A tryptophan on a helix, with a tyrosine further along the chain, marks the binding site on this hemerythrin-like domain-containing protein from unclassified Acidobacteriota. All structures and binding outcomes here are computer predictions, not measurements.

The target, possibly one domain of the full protein: MQAIVVERVMHDHVEMHARLSDWEAALGLLASPAFAESQRGLQQLWKLVPFFEKEVARHFREEENDLFPLIEAEHAASHPALTRFAGEHAEFNRQWQAYKRELLYCDAVGETHRVLELGRAIVQLLRQHMSREEAELLPLVVKS

The starting design, an 84-residue minibinder: MYEEYAEALRERFADRPEVVAEALSILATIEKMVENEEEGDEEKYEELLDEAAEKMAVLTDLMADDAEDFREVIRLFRRFDEEN

Each step changes binder residues in the best design so far and is compared with that design.

## Positions 37 and 53

Glu37 forms a salt bridge with target Arg101, and Ala53 grazes target Trp46, Val49 and Lys100. True or false: with Glu37 to Gly and Ala53 to Gln, predicted binding weakens?

True, by a wide margin, and no reliable complex emerges. Glycine may loosen its helix, or glutamine may crowd a tight spot.

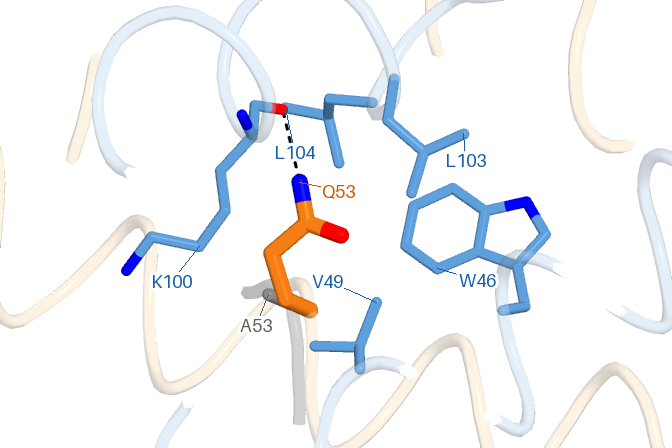
Ala53 to Gln near target Trp46, Val49 and Lys100, with the old side chain gray, the new one orange and target residues blue. Here and below, any dashes link polar atoms that lie close in one sampled model; only those that persist from model to model count as bonds in the text.

## Positions 30 and 46

Ile30 brushes target Tyr105, and Glu46 rests on target Gln97. What would you expect from Ile30 to Leu with Glu46 to Ser?

Expect weaker binding. Leucine makes only glancing contact, and although serine hydrogen-bonds to target Gln97, binder Arg71 loses a hydrogen bond. These contacts offer no clear cause.

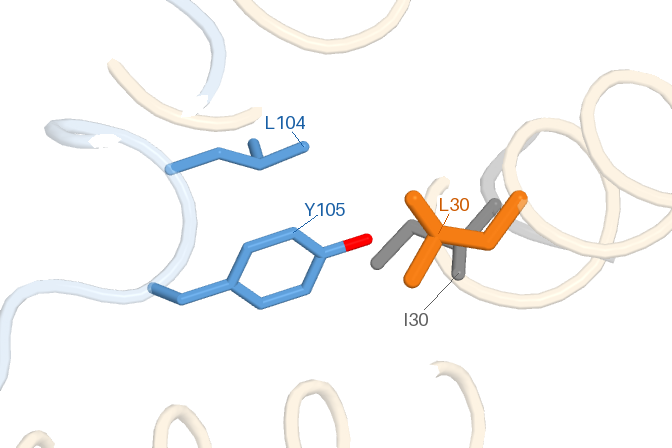
Ile30 to Leu beside target Leu104 and Tyr105.

## Positions 64 and 68

Ala64, in a loop, just reaches target Gln43, and Glu68 skims target Phe35. Is predicted binding worse or better with Ala64 to Val and Glu68 to Leu?

Better, and both changes are carried forward. The valine's backbone hydrogen-bonds to target Gln43, leucine packs against target Phe35, and binder Ile30 settles onto target Tyr105. A nonpolar side chain plausibly suits the phenyl ring, though neither change is tested alone.

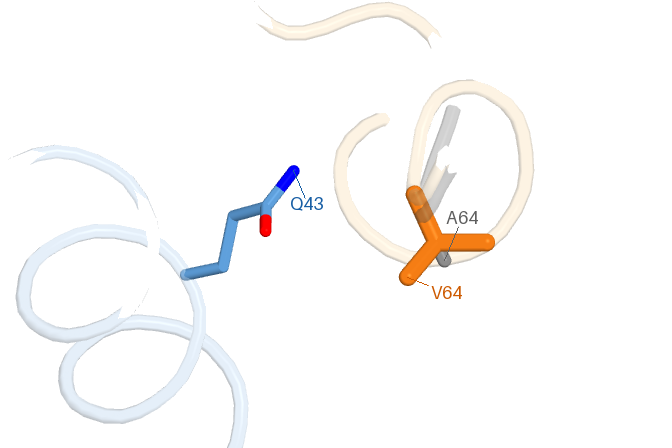
Ala64 to Val beside target Gln43.

## Positions 30, 54, 74 and 81

Ile30, Ile74 and Asp81 all touch target Tyr105, while Glu54 pairs with target Lys54. True or false: Ile30 to Val, Glu54 to Asp, Ile74 to Pro and Asp81 to Thr lower predicted affinity?

True, sharply. The salt bridge survives, but valine withdraws from the tyrosine and binder Leu68 leaves target Phe35. Proline, lacking a backbone NH, may distort the fourth helix.

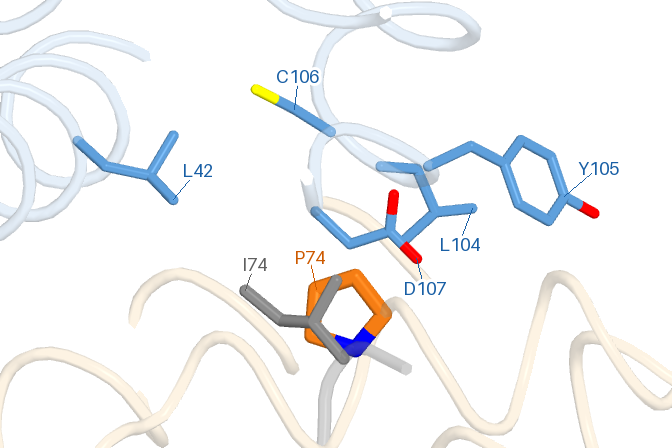
Ile74 to Pro near target Tyr105, Cys106 and Asp107.

## Positions 30, 37, 46 and 81

Ile30 and Asp81 touch target Tyr105, Glu37 pairs with target Arg101, and Glu46 meets target Gln97. What should follow from Ile30 to Glu, Glu37 to Ala, Glu46 to Trp and Asp81 to Glu?

Expect much weaker binding. Binder Glu81 takes over the bridge to target Arg101, but binder Met33 and Tyr45 lose packing. Putting a charge in place of Ile30 may unsettle the fold.

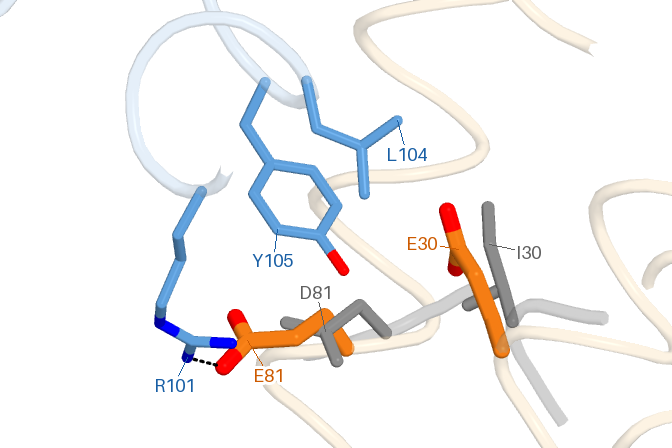
Asp81 to Glu and Ile30 to Glu near target Arg101, Leu104 and Tyr105.

## Positions 56 and 71

Met56 lies against target Trp46, and Arg71 against target Phe35 and Asp107. Do Met56 to Arg and Arg71 to Tyr make modelled binding worse or better?

Far worse. The new arginine hydrogen-bonds to the target backbone and the tyrosine packs widely, but the binder shifts and loses contacts elsewhere. Accommodating these bulky groups may cost more than they bring.

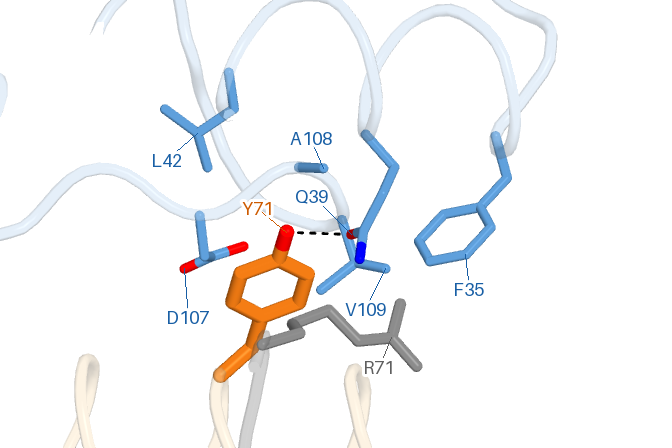
Arg71 to Tyr among target Phe35, Leu42, Asp107 and Val109.

## Positions 50, 52, 70 and 77

Asp50 bonds to target Gln97 and Lys100, and Ala52 grazes target Leu104. Phe70 covers target Leu42 and Trp46, and Phe77 meets target Tyr105. True or false: Asp50 to Phe, Ala52 to Ile, Phe70 to Leu and Phe77 to Asn reduce predicted binding?

True, drastically, leaving no dependable binding arrangement. Losing two aromatic rings may strip away essential packing, but four simultaneous changes obscure the cause.

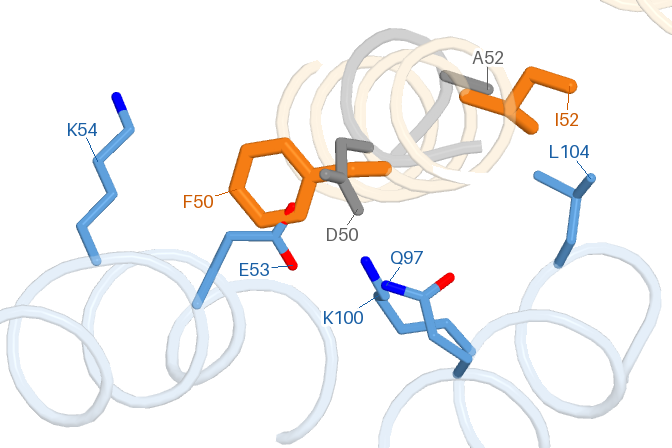
Asp50 to Phe and Ala52 to Ile, overlaid on the earlier pose, near target Glu53, Lys100 and Leu104.

## Positions 19 and 60

Val19 has no lasting target contact, while Thr60 touches target Gln43 and Trp46. What would you expect of Val19 to Ile with Thr60 to Ile?

Expect roughly unchanged binding, so neither is kept. Binder Ile19 stays off the interface, and Ile60 holds target Trp46 but releases Gln43. Isoleucine branches like threonine, which may explain the tolerance.

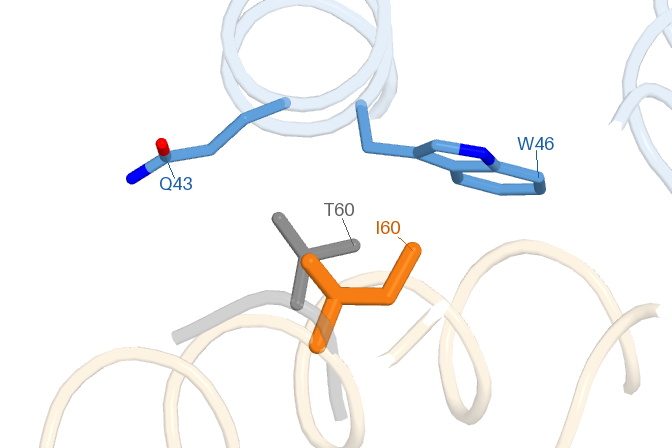
Thr60 to Ile beside target Gln43 and Trp46.

## Positions 56 and 77

Met56 and Phe77 lean on target Trp46 and Tyr105, respectively. Is computed binding worse or better with Met56 to Arg and Phe77 to Tyr?

Worse. The binder docks differently, with the arginine bridging to target Asp107 and the new tyrosine out of steady contact. A charge probably fits the tryptophan's surroundings less well than methionine does.

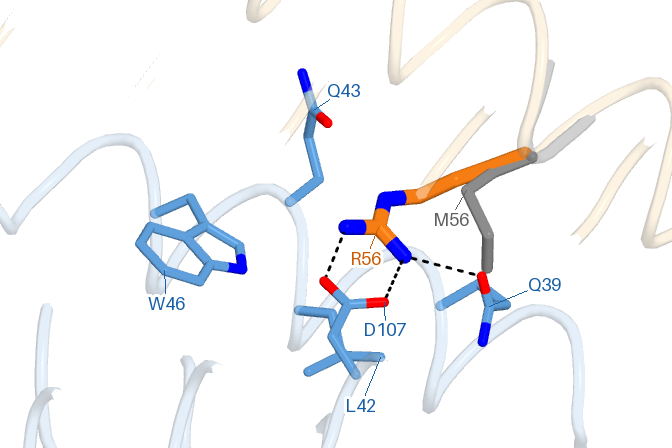
Met56 to Arg, with the old binder overlaid on the new pose, near target Gln39, Trp46 and Asp107.

## Positions 64 and 75

Val64's backbone bonds to target Gln43, and Arg75 pairs with target Asp107. True or false: Val64 to Asn and Arg75 to Val weaken predicted binding?

True. Asparagine keeps the backbone bond and adds a hydrogen bond to target Lys47, but the new valine hardly reaches target Asp107. The lost salt bridge may outweigh the gain.

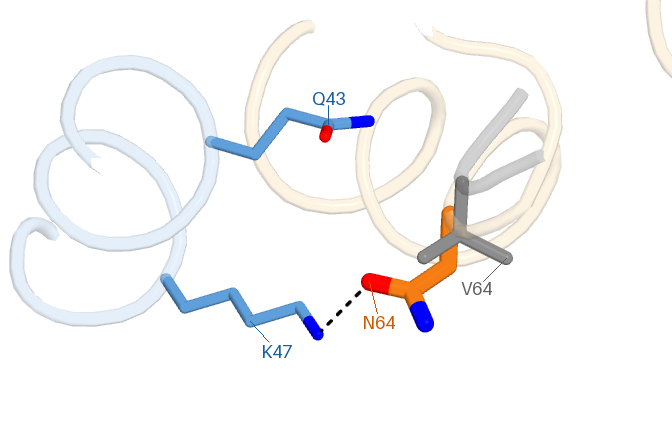
Val64 to Asn beside target Gln43 and Lys47.

## Positions 37, 45, 56 and 64

Glu37 and Tyr45 hold target Arg101, Met56 touches target Trp46, and Val64 bonds to target Gln43. What might come of Glu37 to Tyr, Tyr45 to His, Met56 to Arg and Val64 to Ser?

Expect far weaker binding, with no convincing complex. Target Arg101 loses its acidic partner and gets no replacement, and arginine at binder position 56 may again interfere.

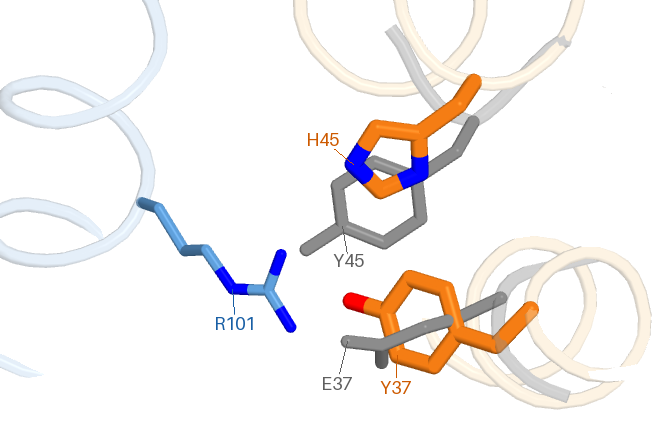
Glu37 to Tyr and Tyr45 to His, overlaid on the earlier pose, beside target Arg101.

## Positions 54 and 78

Glu54 pairs with target Lys54. Arg78 packs against target Tyr105, hydrogen-bonds to its backbone and bridges to target Asp107. Is predicted binding worse or better with Glu54 to Asp and Arg78 to Leu?

Much worse. Aspartate preserves its salt bridge, whereas leucine retains only the packing. Arginine's two lost polar links are the likelier cause.

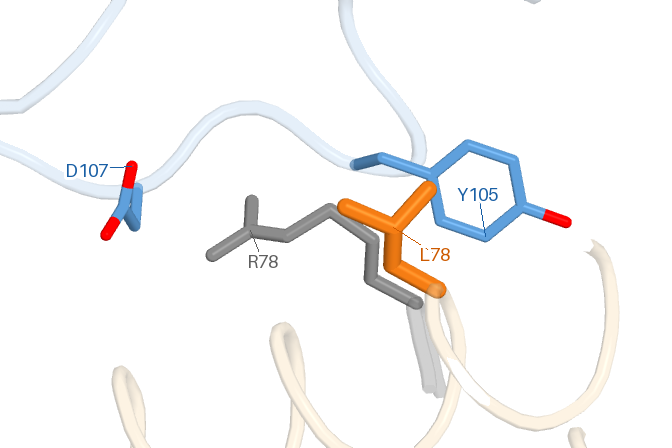
Arg78 to Leu beside target Tyr105 and Asp107.

## Positions 45, 67, 68 and 70

Tyr45 bonds to target Arg101, Ala67 and Leu68 touch target Phe35, and Phe70 covers target Leu42 and Trp46. True or false: Tyr45 to Arg, Ala67 to Val, Leu68 to Phe and Phe70 to Trp lower computed affinity?

True. Valine and tryptophan maintain their packing, but the new phenylalanine loses touch with the target. Binder Arg45 now sits near target Arg101, and the two probably repel.

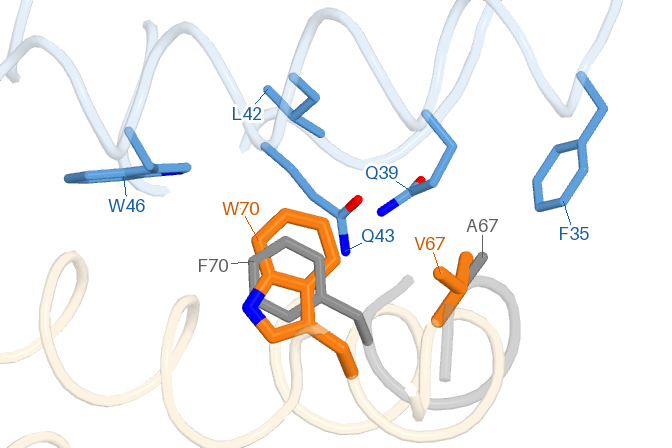
Phe70 to Trp and Ala67 to Val near target Phe35, Gln39, Leu42 and Trp46.

## Positions 68 and 81

Leu68 rests on target Phe35, and Asp81 on target Tyr105. What would you expect after Leu68 to Met and Asp81 to Leu?

Expect a large drop in binding. Both new residues keep those partners, and leucine also reaches target Leu104, though binder Ile30, Tyr45 and Ala67 lose packing. The contacts do not explain so steep a fall.

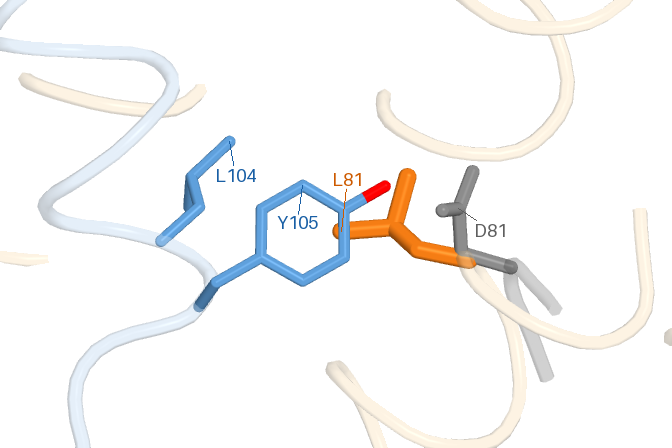
Asp81 to Leu beside target Leu104 and Tyr105.

## Positions 46, 56, 70 and 78

Glu46 meets target Gln97, Met56 and Phe70 touch target Trp46, and Arg78 grips target Tyr105 and Asp107. Is modelled binding worse or better with Glu46 to Trp, Met56 to Ser, Phe70 to Leu and Arg78 to Lys?

Far worse, with no trustworthy docking. Smaller side chains may leave the target's tryptophan poorly covered, and lysine may not reproduce arginine's hydrogen bonding.

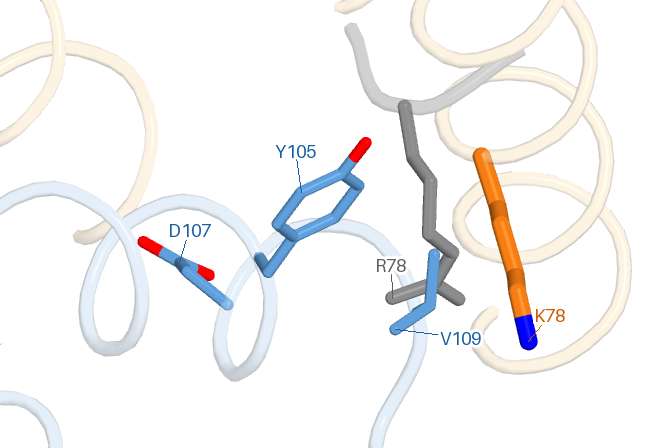
Arg78 to Lys near target Tyr105, Asp107 and Val109.

## Positions 37 and 71

Glu37 bridges to target Arg101, and Arg71 lies along target Phe35 and Asp107. True or false: with Glu37 to Tyr and Arg71 to His, the binder is predicted to hold less well?

True. Histidine keeps both neighbors, but tyrosine makes no stable contact. Leaving target Arg101 without a salt bridge is a plausible cost.

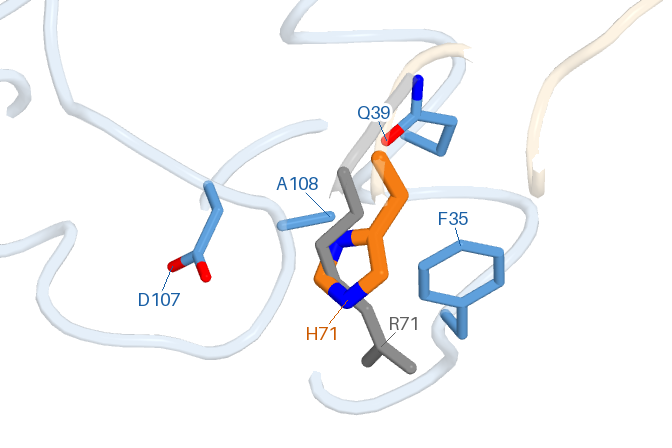
Arg71 to His near target Phe35 and Asp107.

## Positions 49, 57, 70 and 71

Leu49 touches target Gln97, Lys100 and Arg101, and Ala57 meets target Pro50. Phe70 covers target Leu42 and Trp46, and Arg71 touches target Phe35 and Asp107. What do you expect from Leu49 to Tyr, Ala57 to Met, Phe70 to His and Arg71 to Lys?

Expect weaker binding. The binder slides, with tyrosine bonding to the backbone of target Lys100, methionine reaching target Trp46 and histidine bonding to target Asp107. These gains may not repay the nonpolar packing lost with Phe70.

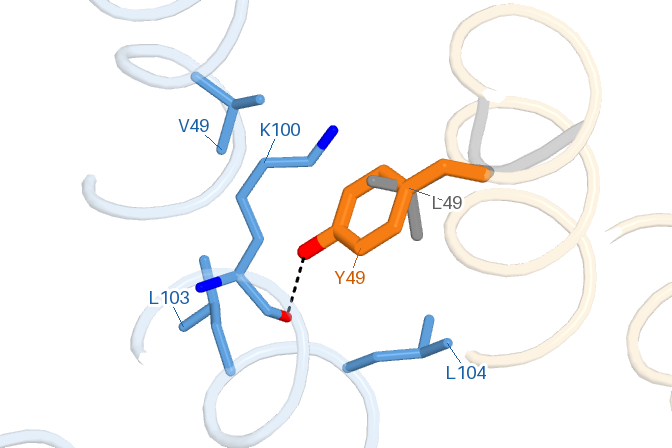
Leu49 to Tyr, with the old binder overlaid on the new pose, near target Lys100 and Leu104.

## Positions 68 and 81 again

Leu68 touches target Phe35, and Asp81 touches target Tyr105. Is predicted binding worse or better with Leu68 to Glu and Asp81 to Glu?

Worse. Both glutamates keep those contacts, but binder Ile30 and Met33 lose theirs. The reversal at position 68 fits a preference for leucine without proving it.

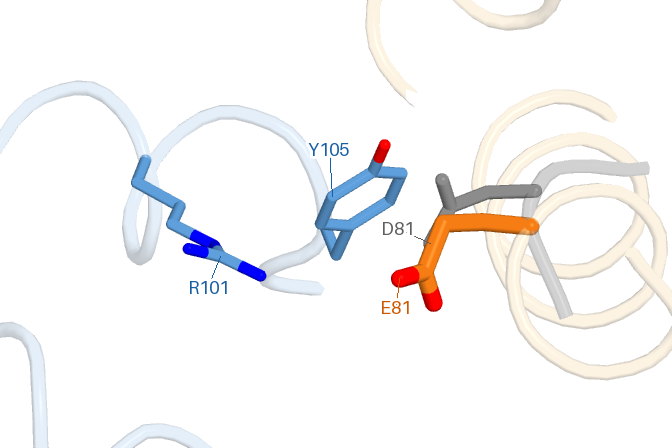
Asp81 to Glu near target Arg101 and Tyr105.

## Positions 37, 45, 50 and 70

Glu37 and Tyr45 hold target Arg101. Asp50 bonds to target Gln97 and Lys100 but lies near negatively charged target Glu53, and Phe70 covers target Leu42 and Trp46. True or false: Glu37 to Thr, Tyr45 to Glu, Asp50 to Phe and Phe70 to Tyr weaken predicted binding?

False. Predicted binding is far stronger, and all four are kept. Threonine has no steady target contact, but binder Glu45 takes over the bridge to target Arg101. Binder Phe50 spreads across target Val49, Pro50, Glu53 and Lys54, probably trading charge repulsion for broad packing. Binder Tyr70 meets target Gln39, Leu42 and Asp107.

No single change can claim the gain. Asp50 to Phe also appeared in an earlier variant that fared badly, so its companions evidently matter.

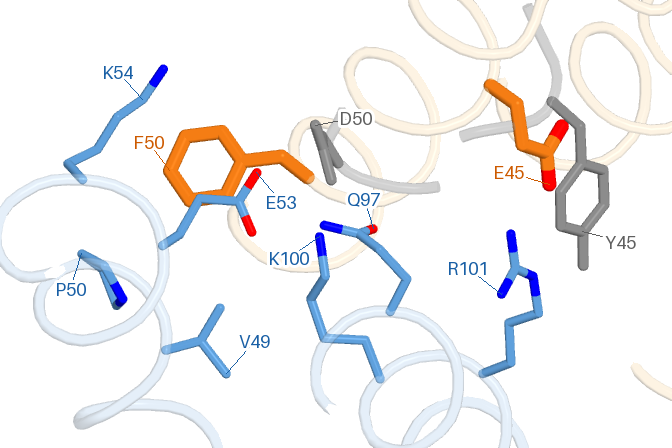
Asp50 to Phe and Tyr45 to Glu near target Val49, Pro50, Glu53, Lys54 and Arg101.

## What the predictions favor

The best design overall carries Glu37 to Thr, Tyr45 to Glu, Asp50 to Phe, Ala64 to Val, Glu68 to Leu and Phe70 to Tyr. Its interface is confidently modelled, and its predicted binding far exceeds the starting design's.

Its sequence: MYEEYAEALRERFADRPEVVAEALSILATIEKMVENTEEGDEEKEEELLFEAAEKMAVLTDLMVDDALDYREVIRLFRRFDEEN

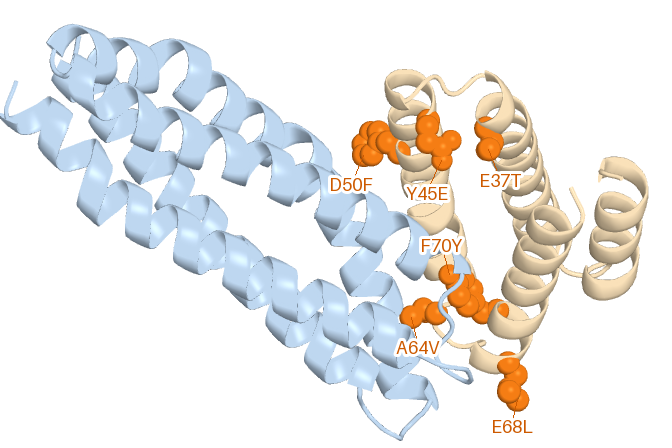
The final complex, with the target pale blue, the binder pale orange and side chains that differ from the start as orange spheres.

The binder's third and fourth helices carry the interface. Around target Trp46, the predictions favor uncharged packing from binder Ala53, Met56, Ala57 and Thr60, with phenylalanine at binder position 50 over the neighboring helix surface. Target Arg101 appears to want an acidic partner, here binder Glu45, with Leu49 packed alongside.

Around target Tyr105, the favored binder residues are nonpolar Ile74 and Phe77, plus Arg78 and Asp81 for hydrogen bonds. Target Asp107 suits nearby arginines, with binder Arg71 making the final salt bridge. Phenylalanine or tyrosine at binder position 70 covers target Leu42, while nonpolar Val64 and Leu68 line the edge, the leucine ending up on target Val109.

Because changes always come in groups, the cautions are inferences. The predictions disfavor arginine at binder position 45 or 56, proline in the fourth helix, replacing Arg78 or Asp81, shrinking the aromatic at position 70, and leaving target Arg101 unpaired.